# Fitting a nanobody to an IclR family regulator

The target, an IclR family transcriptional regulator from Streptomycetaceae, presented a site where arginines lay among leucines, valines and prolines. A binder therefore faced charged groups, which are costly to strip of water, alongside nonpolar surface that invites close packing. The structures and binding effects described here came from computation, and experiments might show otherwise.

Target sequence: MSTASRGREDGLLGSGGPGGGPFGTLRRALRLLEAVDRRPDGATLAELARELTLPQEQVRLLAEELETEGYLVGLDGGWALGGAFTLLGTQHREPMVRARLHHRLEELREELGAAVYFSRYHDGELSVEAVCADEQAPAVHEWADFRATAHASAIGKCLLAQLDHDARLDHLARHPAARLTARTITETDRLLHRLDRQPATVPVLDLQEYSMDTVCAAVPIVAGSTVGCLATSLPVAQAHRLREAAELLAARATPLMLAMAV

Starting nanobody (VHH): QVQLQESGGGLVQAGGSLRLSCAASGSIGYIFMEGWYRQAPGKQRELVAAILSDGRPLYANSVKGRFTISRDNAANTVYLQMNSLKPEDTAVYYCNVITVDDDDDLDLYWGQGTQVTVSS

Backbone model:
């Protein structure tokens, strides 16, 4: 309703409530989006009204208009950022998100003193998306294609453990479980049983299954429908560090998962 | 559930030799790796020598050629023969055993440490 009842001071957008001048409503809508953006799990009406110091009815009307425009989406008990807001940032965000991910992984690499990996499972295949390593903490040498050998790596087993049974069978049918070392699990029934038993809160280990020279650990990273994992590797000479490294990896997974969901 | 008893440390002159022993007792599961670490005052604990599950030994560069690690499976004992000792080898030496169970749970066991002092 763009009525003339307020037209004498209304420009393009209409002016609105207290303290706003001709663009008060626009500024409040921007502050509302920023407040929702700061809450990864979404924001309730009460939280938004408190943060913005606005009446709940006014916040609700603003949020509903932003929802109509696609910048918010309704959740049980509140709102989260909608697809239009995500798409608006995507064209310029991908390099920045990649840089932020790499920075977080580099911090973790320094803290662990070990190579760190972020990987995803997408379209039925494993992809190592980022690696942070240096001369003192070298990455695993990929002597066998990681995509074909998911059964043998901490990364691969962690990703497969997040799939349902049919997706695991599909993967193993396309990538038969080759023997890479004497420790590699090559029998499909044993592998599936191991994946079924893997607790979600316990890091997945690779103890010389991919290579006799390395030990590795991985933890799941899940954001919405994304299947991913955070992993680390150590030379076998440093295997005494693996349990502590895996625990640290698990402790840092949630902050990284939240950074990637944006 | 695994106890490690270290012995064989002491004071020795530079160029001398010592033999460290680590006897393991208790419910020992599958041994993934076992060996010796050391820590000098003000420094981080570092690997000296280890035996991998496939029997292959590993040595720190600083001790390679001077130290030999070995195992007596019947006695569940790991030895570190230390020859041509230098003052820089002065440290507390720790025995370490890493076990893994059927669920890939790692357990680390450390000895209490034995002092090795090399005088010039």
């Amino acid at each position: 309703m763009s009525t003339a009842s307020r037209g004498r001071e209304d420009g393009l957008l209409g002016s609105g409530g207290p303290g706003g001048g001709p663009f008060g409503t626009l500024r409040r809508a921007l502050r509302l989006l920023e407040a929702v953006d700061r809450r990864p799990d979404g924001a309730t009406l009460a939280e938004l009204a408190r943060e913005l110091t606005l009446p709940q009815e006014q916040v609700r009307l603003l949020a509903e208009e932003l929802e109509t425009e696609g910048y918010l989406v309704g959740l049980d008990g509140g709102w989260a950022l909608g697809g239009a807001f995500t798409l608006l940032g995507t064209q310029h965000r991908e390099p920045m998100v990649r840089a932020r991910l790499h920075h977080r992984l580099e911090e973790l690499r320094e803290e662990l003193g070990a190579a760190v990996y972020f990987s995803r499972y997408h379209d039925g295949e494993l992809s190592v998306e980022a690696v942070c390593a240096d001369e003192q903490a070298p990455a695993v040498h990929e002597w066998a294609d990681f995509r074909a050998t998911a059964h043998a790596s901490a990364i691969g087993k962690c990703l497969l453990a997040q799939l349902d049974h049919d997706a695991r069978l599909d993967h193993l049918a396309r990538h038969p479980a080759a023997r890479l070392t004497a420790r590699t699990i090559t029998e499909t029934d044993r592998l599936l049983h191991r994946l079924d038993r893997q607790p979600a809160t316990v890091p997945v280990l690779d103890l010389q299954e991919y290579s006799m020279d390395t030990v590795c650990a991985a933890v799941p990273i899940v954001a919405g429908s994304t299947v991913g994992c955070l992993a680390t590797s150590l030379p076998v000479a440093q295997a005494h560090r693996l349990r502590e490294a895996a625990e640290l990896l698990a402790a840092r997974a949630t902050p990284l998962m939240l950074a990637m969901a944006v | 559930q695994v106890q490690l008893q270290e012995s064989g440390g002491g004071l020795v002159q530079a160029g001398g030799s010592l033999r460290l022993s680590c006897a393991a007792s208790g419910s020992i599961g599958y041994i993934f790796m076992e060996g010796w670490y050391r820590q000098a005052p003000g420094k981080q604990r570092e690997l000296v020598a280890a035996i991998l599950s496939d029997g292959r030994p590993l040595y720190a560069n600083s001790v390679k050629g001077r130290f030999t690690i070995s195992r007596d499976n019947a006695a569940n004992t790991v030895y570190l023969q230390m020859n041509s000792l230098k003052p820089e080898d002065t440290a507390v030496y720790y025995c370490n055993v890493i076990t893994v169970d059927d669920d890939d749970d790692l357990d680390l066991y450390w000895g209490q440490g034995t002092q090795v002092t090399v005088s010039s």

Numbering runs sequentially along each chain, without an antibody scheme. Residues numbered up to 120 below are the binder's, and higher numbers are the target's. Each variant was built on and compared with the reference, the best design up to that point.

## D103->T

The binder carrying D103->T in CDR3 was predicted to outperform the starting design and became the reference. The aspartate had formed a salt bridge with target R197, whereas threonine packed against P199. Binder D102 gained a backbone hydrogen bond to R194, and D104 both packed on L205 and hydrogen-bonded to its backbone. Better seating of the loop may have outweighed the lost ion pair.

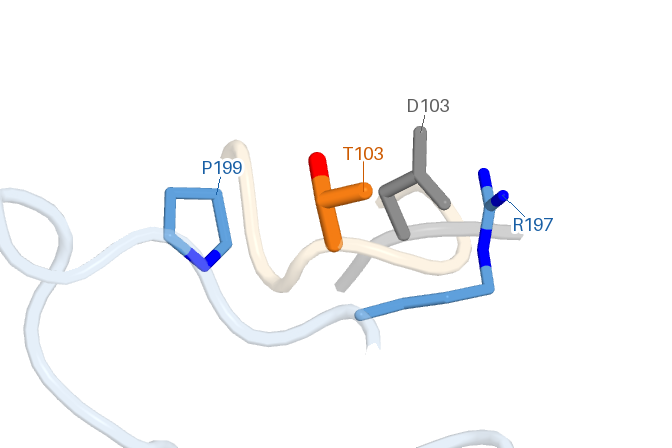
D103->T beside target R197 and P199, with the old side chain gray, the new one orange and target residues blue. Dashes in these pictures mark polar contacts in a single prediction; some don't hold up in repeat predictions, and the text doesn't count them.

## D107->L and L108->V

Here D107->L and L108->V, both in CDR3, lowered predicted binding. Leucine could not continue the salt bridge to target R243, and the shorter valine kept H240 but lost R243. Binder V100, D102 and T103 also lost contacts. Neither mutation was isolated, so the reference stayed without the cost being assigned to either.

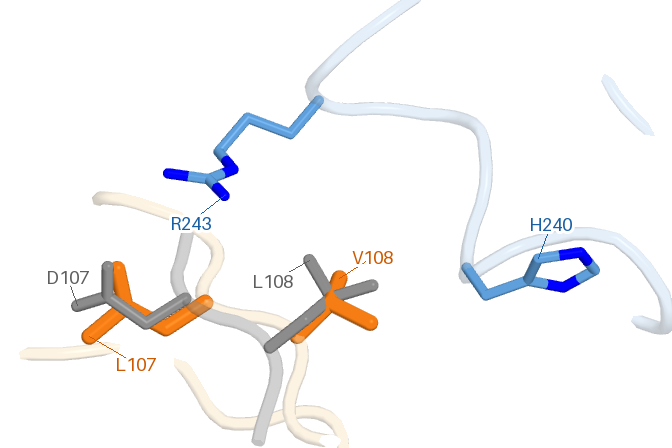
D107->L and L108->V with target H240 and R243.

## L52->I

When introduced into CDR2, L52->I had little effect on predicted binding and was not kept. Leucine had only grazed target Q208 and V236. Its isomer packed on V236, apparently too modest a change to matter.

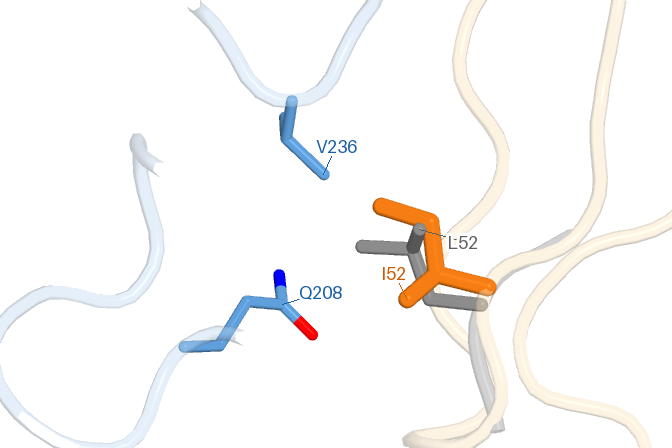
L52->I near target Q208 and V236.

## D107->F

The D107->F variant was predicted to underperform the reference and was dropped. Phenylalanine scarcely reached target R243, and the salt bridge disappeared, along with the D102 and D104 hydrogen bonds and the T103 packing. The ion pair may have helped hold the rest of CDR3 in place.

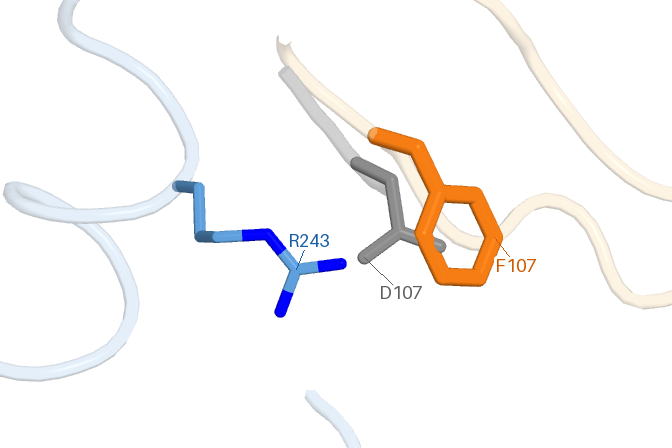
D107->F next to target R243.

## F32->W and D104->G

Together, F32->W in CDR1 and D104->G in CDR3 reduced modelled binding and were set aside. Tryptophan kept target L207, Q208 and V215, left R183 and reached V236 and A239, while binder Y30 lost its hydrogen bond to R183. Glycine gave up the R194 salt bridge and nearly all contact with L205, plausibly the heavier loss.

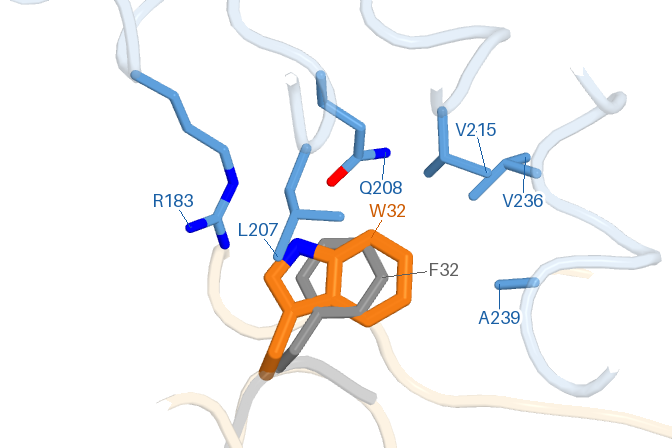
F32->W among target R183, L207, Q208, V215, V236 and A239.

## T103->L

Placed in CDR3, T103->L left predicted binding about the same, so threonine stayed. Both residues packed on target P199, suggesting that the larger nonpolar group had little more to offer there. Binder L58 lost its contact with A237.

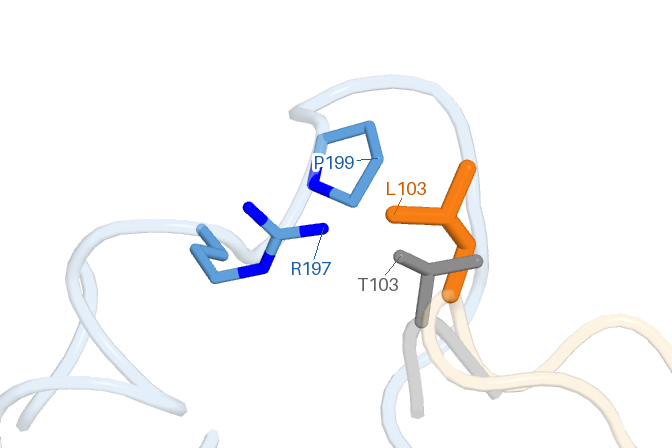
T103->L with target R197 and P199.

## D107->E

The binder with D107->E was predicted to match the reference, which was retained. Glutamate preserved the salt bridge to target R243, and binder D102 gained one to R197. Set beside phenylalanine, this suggested that charge mattered more at position 107 than exact length.

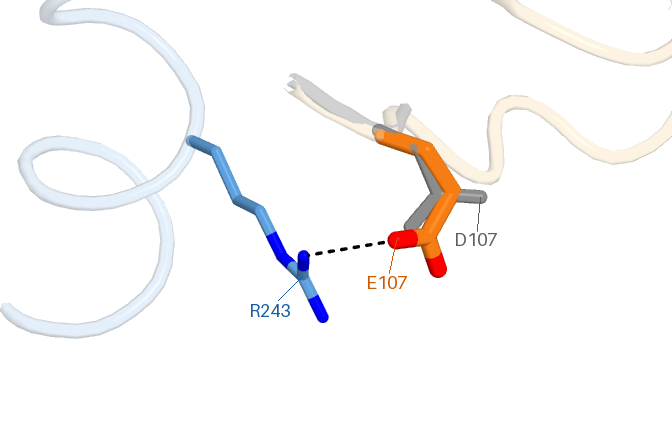
D107->E facing target R243.

## F32->V and T103->M

Here F32->V and T103->M weakened computed binding and were discarded. Valine kept only target Q208, losing R183, L207 and V215, and methionine found no lasting partner in place of P199. Binder D104 also left L205. A new salt bridge from binder R56 to target D213 evidently did not compensate.

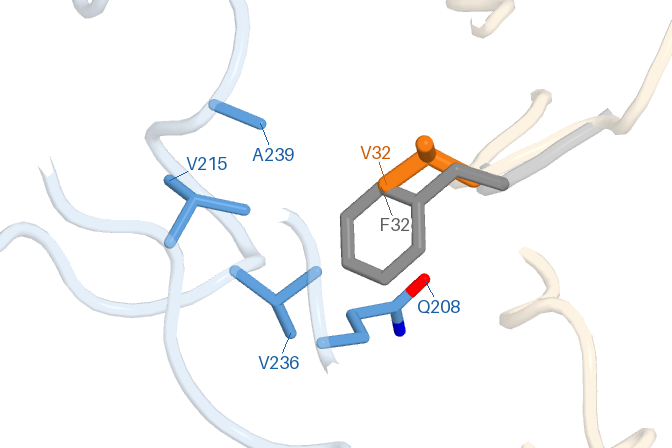
F32->V with target Q208, V215, V236 and A239, the old binder laid onto the new pose.

## D102->L and L106->G

When introduced into CDR3, D102->L and L106->G were predicted to impair binding severely, and the reference stood. D102 had made a backbone hydrogen bond to target R194. L106 had made one to R243 and packed on L205 and L242. The variant could not be placed reliably, so its contacts were unknown, although removing leucine's nonpolar bulk was a plausible cause.

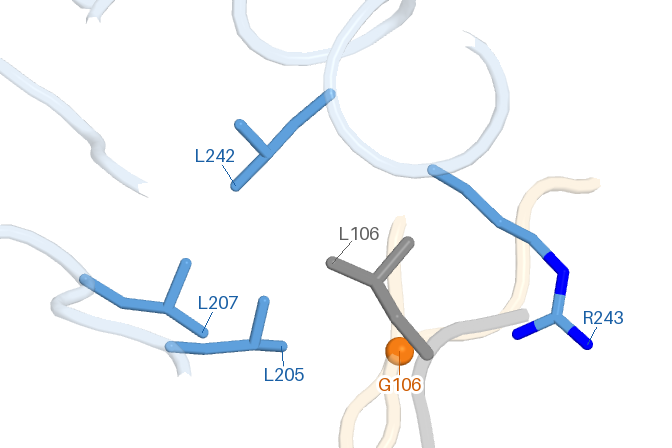
L106->G with target L205, L207, L242 and R243.

## S53->D and R56->Y

The binder carrying S53->D and R56->Y in CDR2 was predicted to bind better and became the reference. Aspartate turned a hydrogen bond with target R183 into a salt bridge, while binder Y30 lost its bond to that arginine. R56 had brushed Q208, M212 and D213, and tyrosine made no stable contact. Binder D102 also paired with R197. Charge complementarity offered an explanation, but the mutations were not separated.

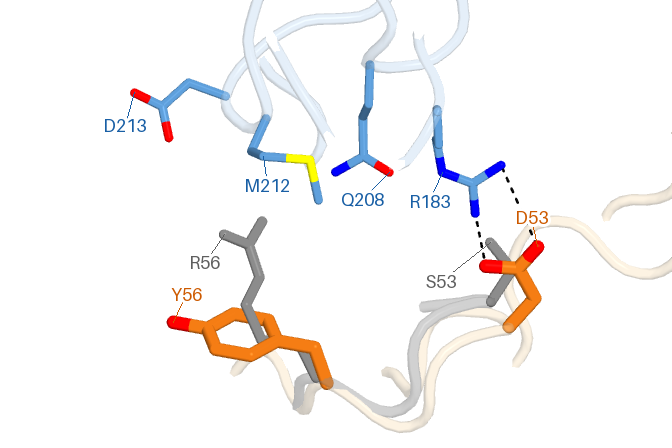
S53->D and R56->Y with target R183, Q208, M212 and D213.

## L58->K

In CDR2, L58->K sharply lowered predicted binding and was rejected. Both side chains packed on target V236, so the contacts did not explain the drop. Holding a charge against nonpolar surface may have been costly.

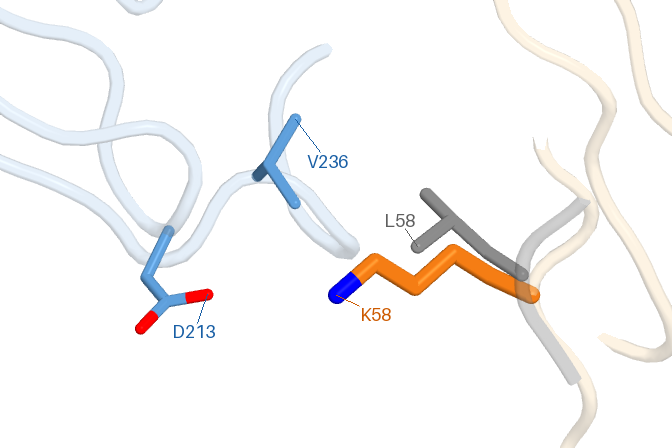
L58->K near target D213 and V236.

## T103->Y and D104->G

Introduced together, T103->Y and D104->G greatly impaired modelled binding and were not kept. Tyrosine packed on target R197 as well as P199, but binder D102 lost its salt bridge to R197. Glycine again surrendered the bonds to R194 and L205, and the added aromatic surface apparently could not make up for them.

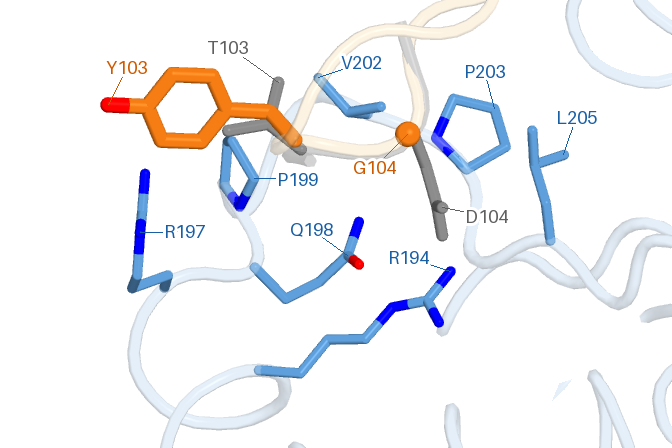
T103->Y and D104->G with target R194, R197, Q198, P199, V202, P203 and L205.

## D53->N and D102->I

The variant with D53->N and D102->I was predicted to fall below the reference and was dropped. Asparagine, similar in shape to aspartate but neutral, hardly met target R183. Isoleucine lost the R197 salt bridge and the backbone bond to R194. Either neutralization could have contributed.

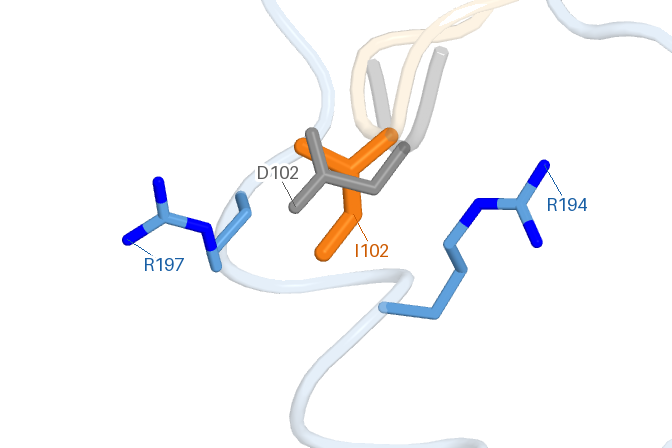
D102->I beside target R194 and R197.

## D104->S

Here D104->S alone cut predicted binding steeply, and aspartate was retained. Serine still hydrogen-bonded to target R194 and packed on L205, but lacked the salt bridge and the bond to the L205 backbone. A carboxylate can serve both partners at once, which a short, neutral hydroxyl apparently could not.

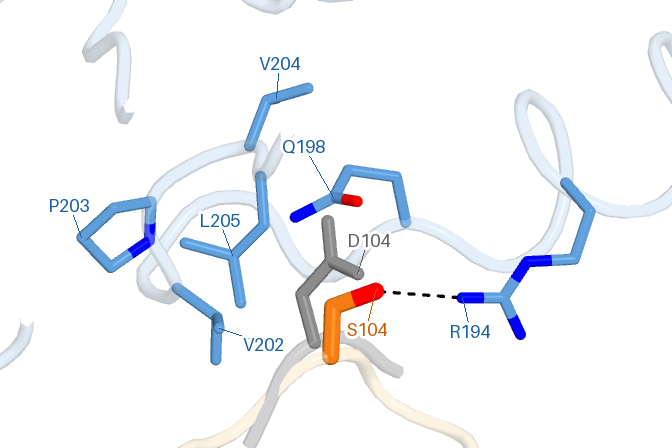
D104->S amid target R194, Q198, V202, P203, V204 and L205.

## I98->L and D104->Y

When placed in CDR3, I98->L and D104->Y were predicted to damage binding greatly, leaving the reference unchanged. Leucine kept target A239 but lost H240. Tyrosine merely packed on R194, with no salt bridge or L205 contact. Given the serine result, the missing carboxylate was the likelier cause.

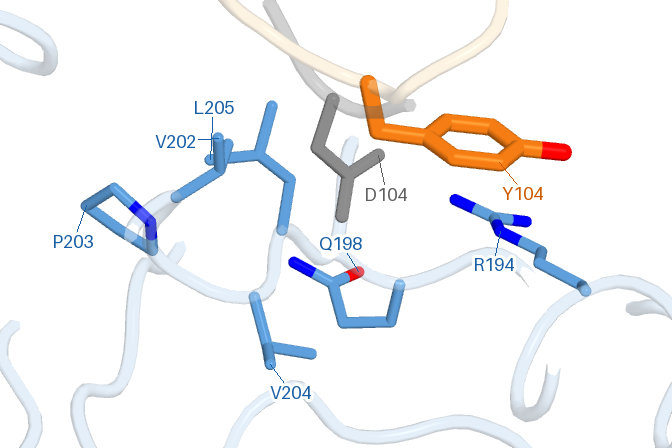
D104->Y amid target R194, Q198, V202, P203, V204 and L205.

## F32->W and D105->R

The binder carrying F32->W and D105->R was predicted to surpass the reference and replaced it. Tryptophan again traded target R183 for V236 and A239, this time with D104 intact. In CDR3, arginine packed on V202, which aspartate had only skimmed. Binder D54 gained a salt bridge to R183, and I98 lost H240. Broader packing probably helped, though neither mutation could be credited alone.

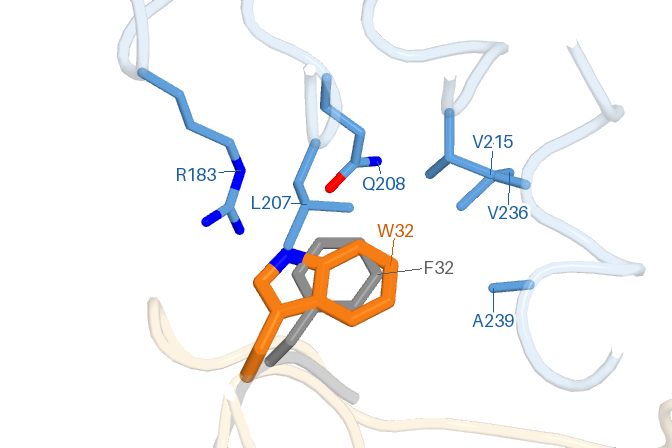
F32->W against target R183, L207, Q208, V215, V236 and A239.

## W32->F and D104->G

Here W32->F and D104->G lowered predicted binding substantially and were not adopted. Phenylalanine withdrew from target V236 and A239. Glycine lost the R194 salt bridge, the L205 hydrogen bond and packing on Q198, in line with the earlier replacements of D104.

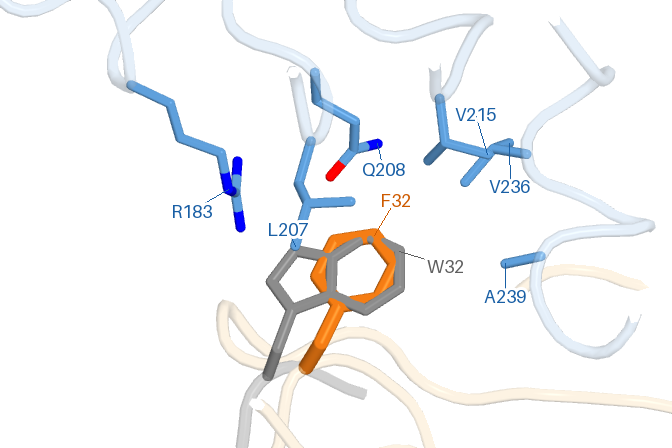
W32->F with target R183, L207, Q208, V215, V236 and A239.

## What the target wanted

The best design overall carried F32->W, S53->D, R56->Y, D103->T and D105->R. It was predicted to bind far better than the start, through a confidently modelled interface.

Final sequence: QVQLQESGGGLVQAGGSLRLSCAASGSIGYIWMEGWYRQAPGKQRELVAAILDDGYPLYANSVKGRFTISRDNAANTVYLQMNSLKPEDTAVYYCNVITVDDTDRLDLYWGQGTQVTVSS

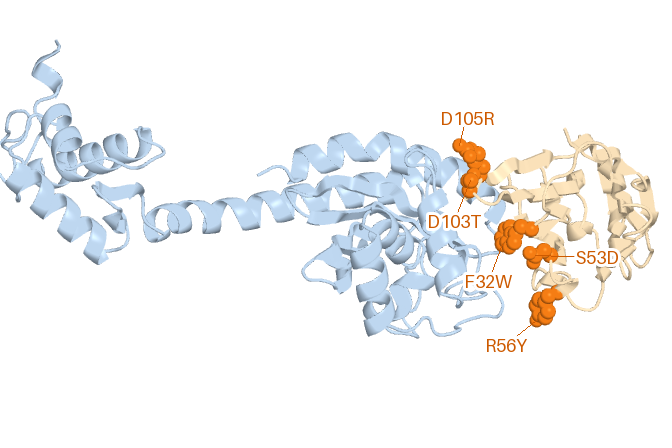
The whole final complex, with the target pale blue, the binder pale orange and side chains that differ from the start as orange spheres.

The predictions favored carboxylates facing the target's arginines. Binder D104, which engaged R194 and the L205 backbone, had the clearest support, since every variant replacing it fared worse. Position 107 accepted either acid opposite R243. D53 and D54 paired with R183 and D102 with R197, though these were not tested singly.

Between the charges, the predictions favored nonpolar packing: a large aromatic at 32 across L207, V215, V236 and A239, leucine at 58 on V236, and threonine or leucine at 103 on P199. L106 on L205 and L242, and R105 on V202, were supported only by paired mutations. Framework Y37 and W110 met H240, and L47 met A237, all untested.

The changes to avoid were removing the charge at 104 or 107, placing lysine at 58 and, less certainly, shrinking 32 or 106. More acid was not always favored, since the design improved in prediction when D103 gave up its salt bridge.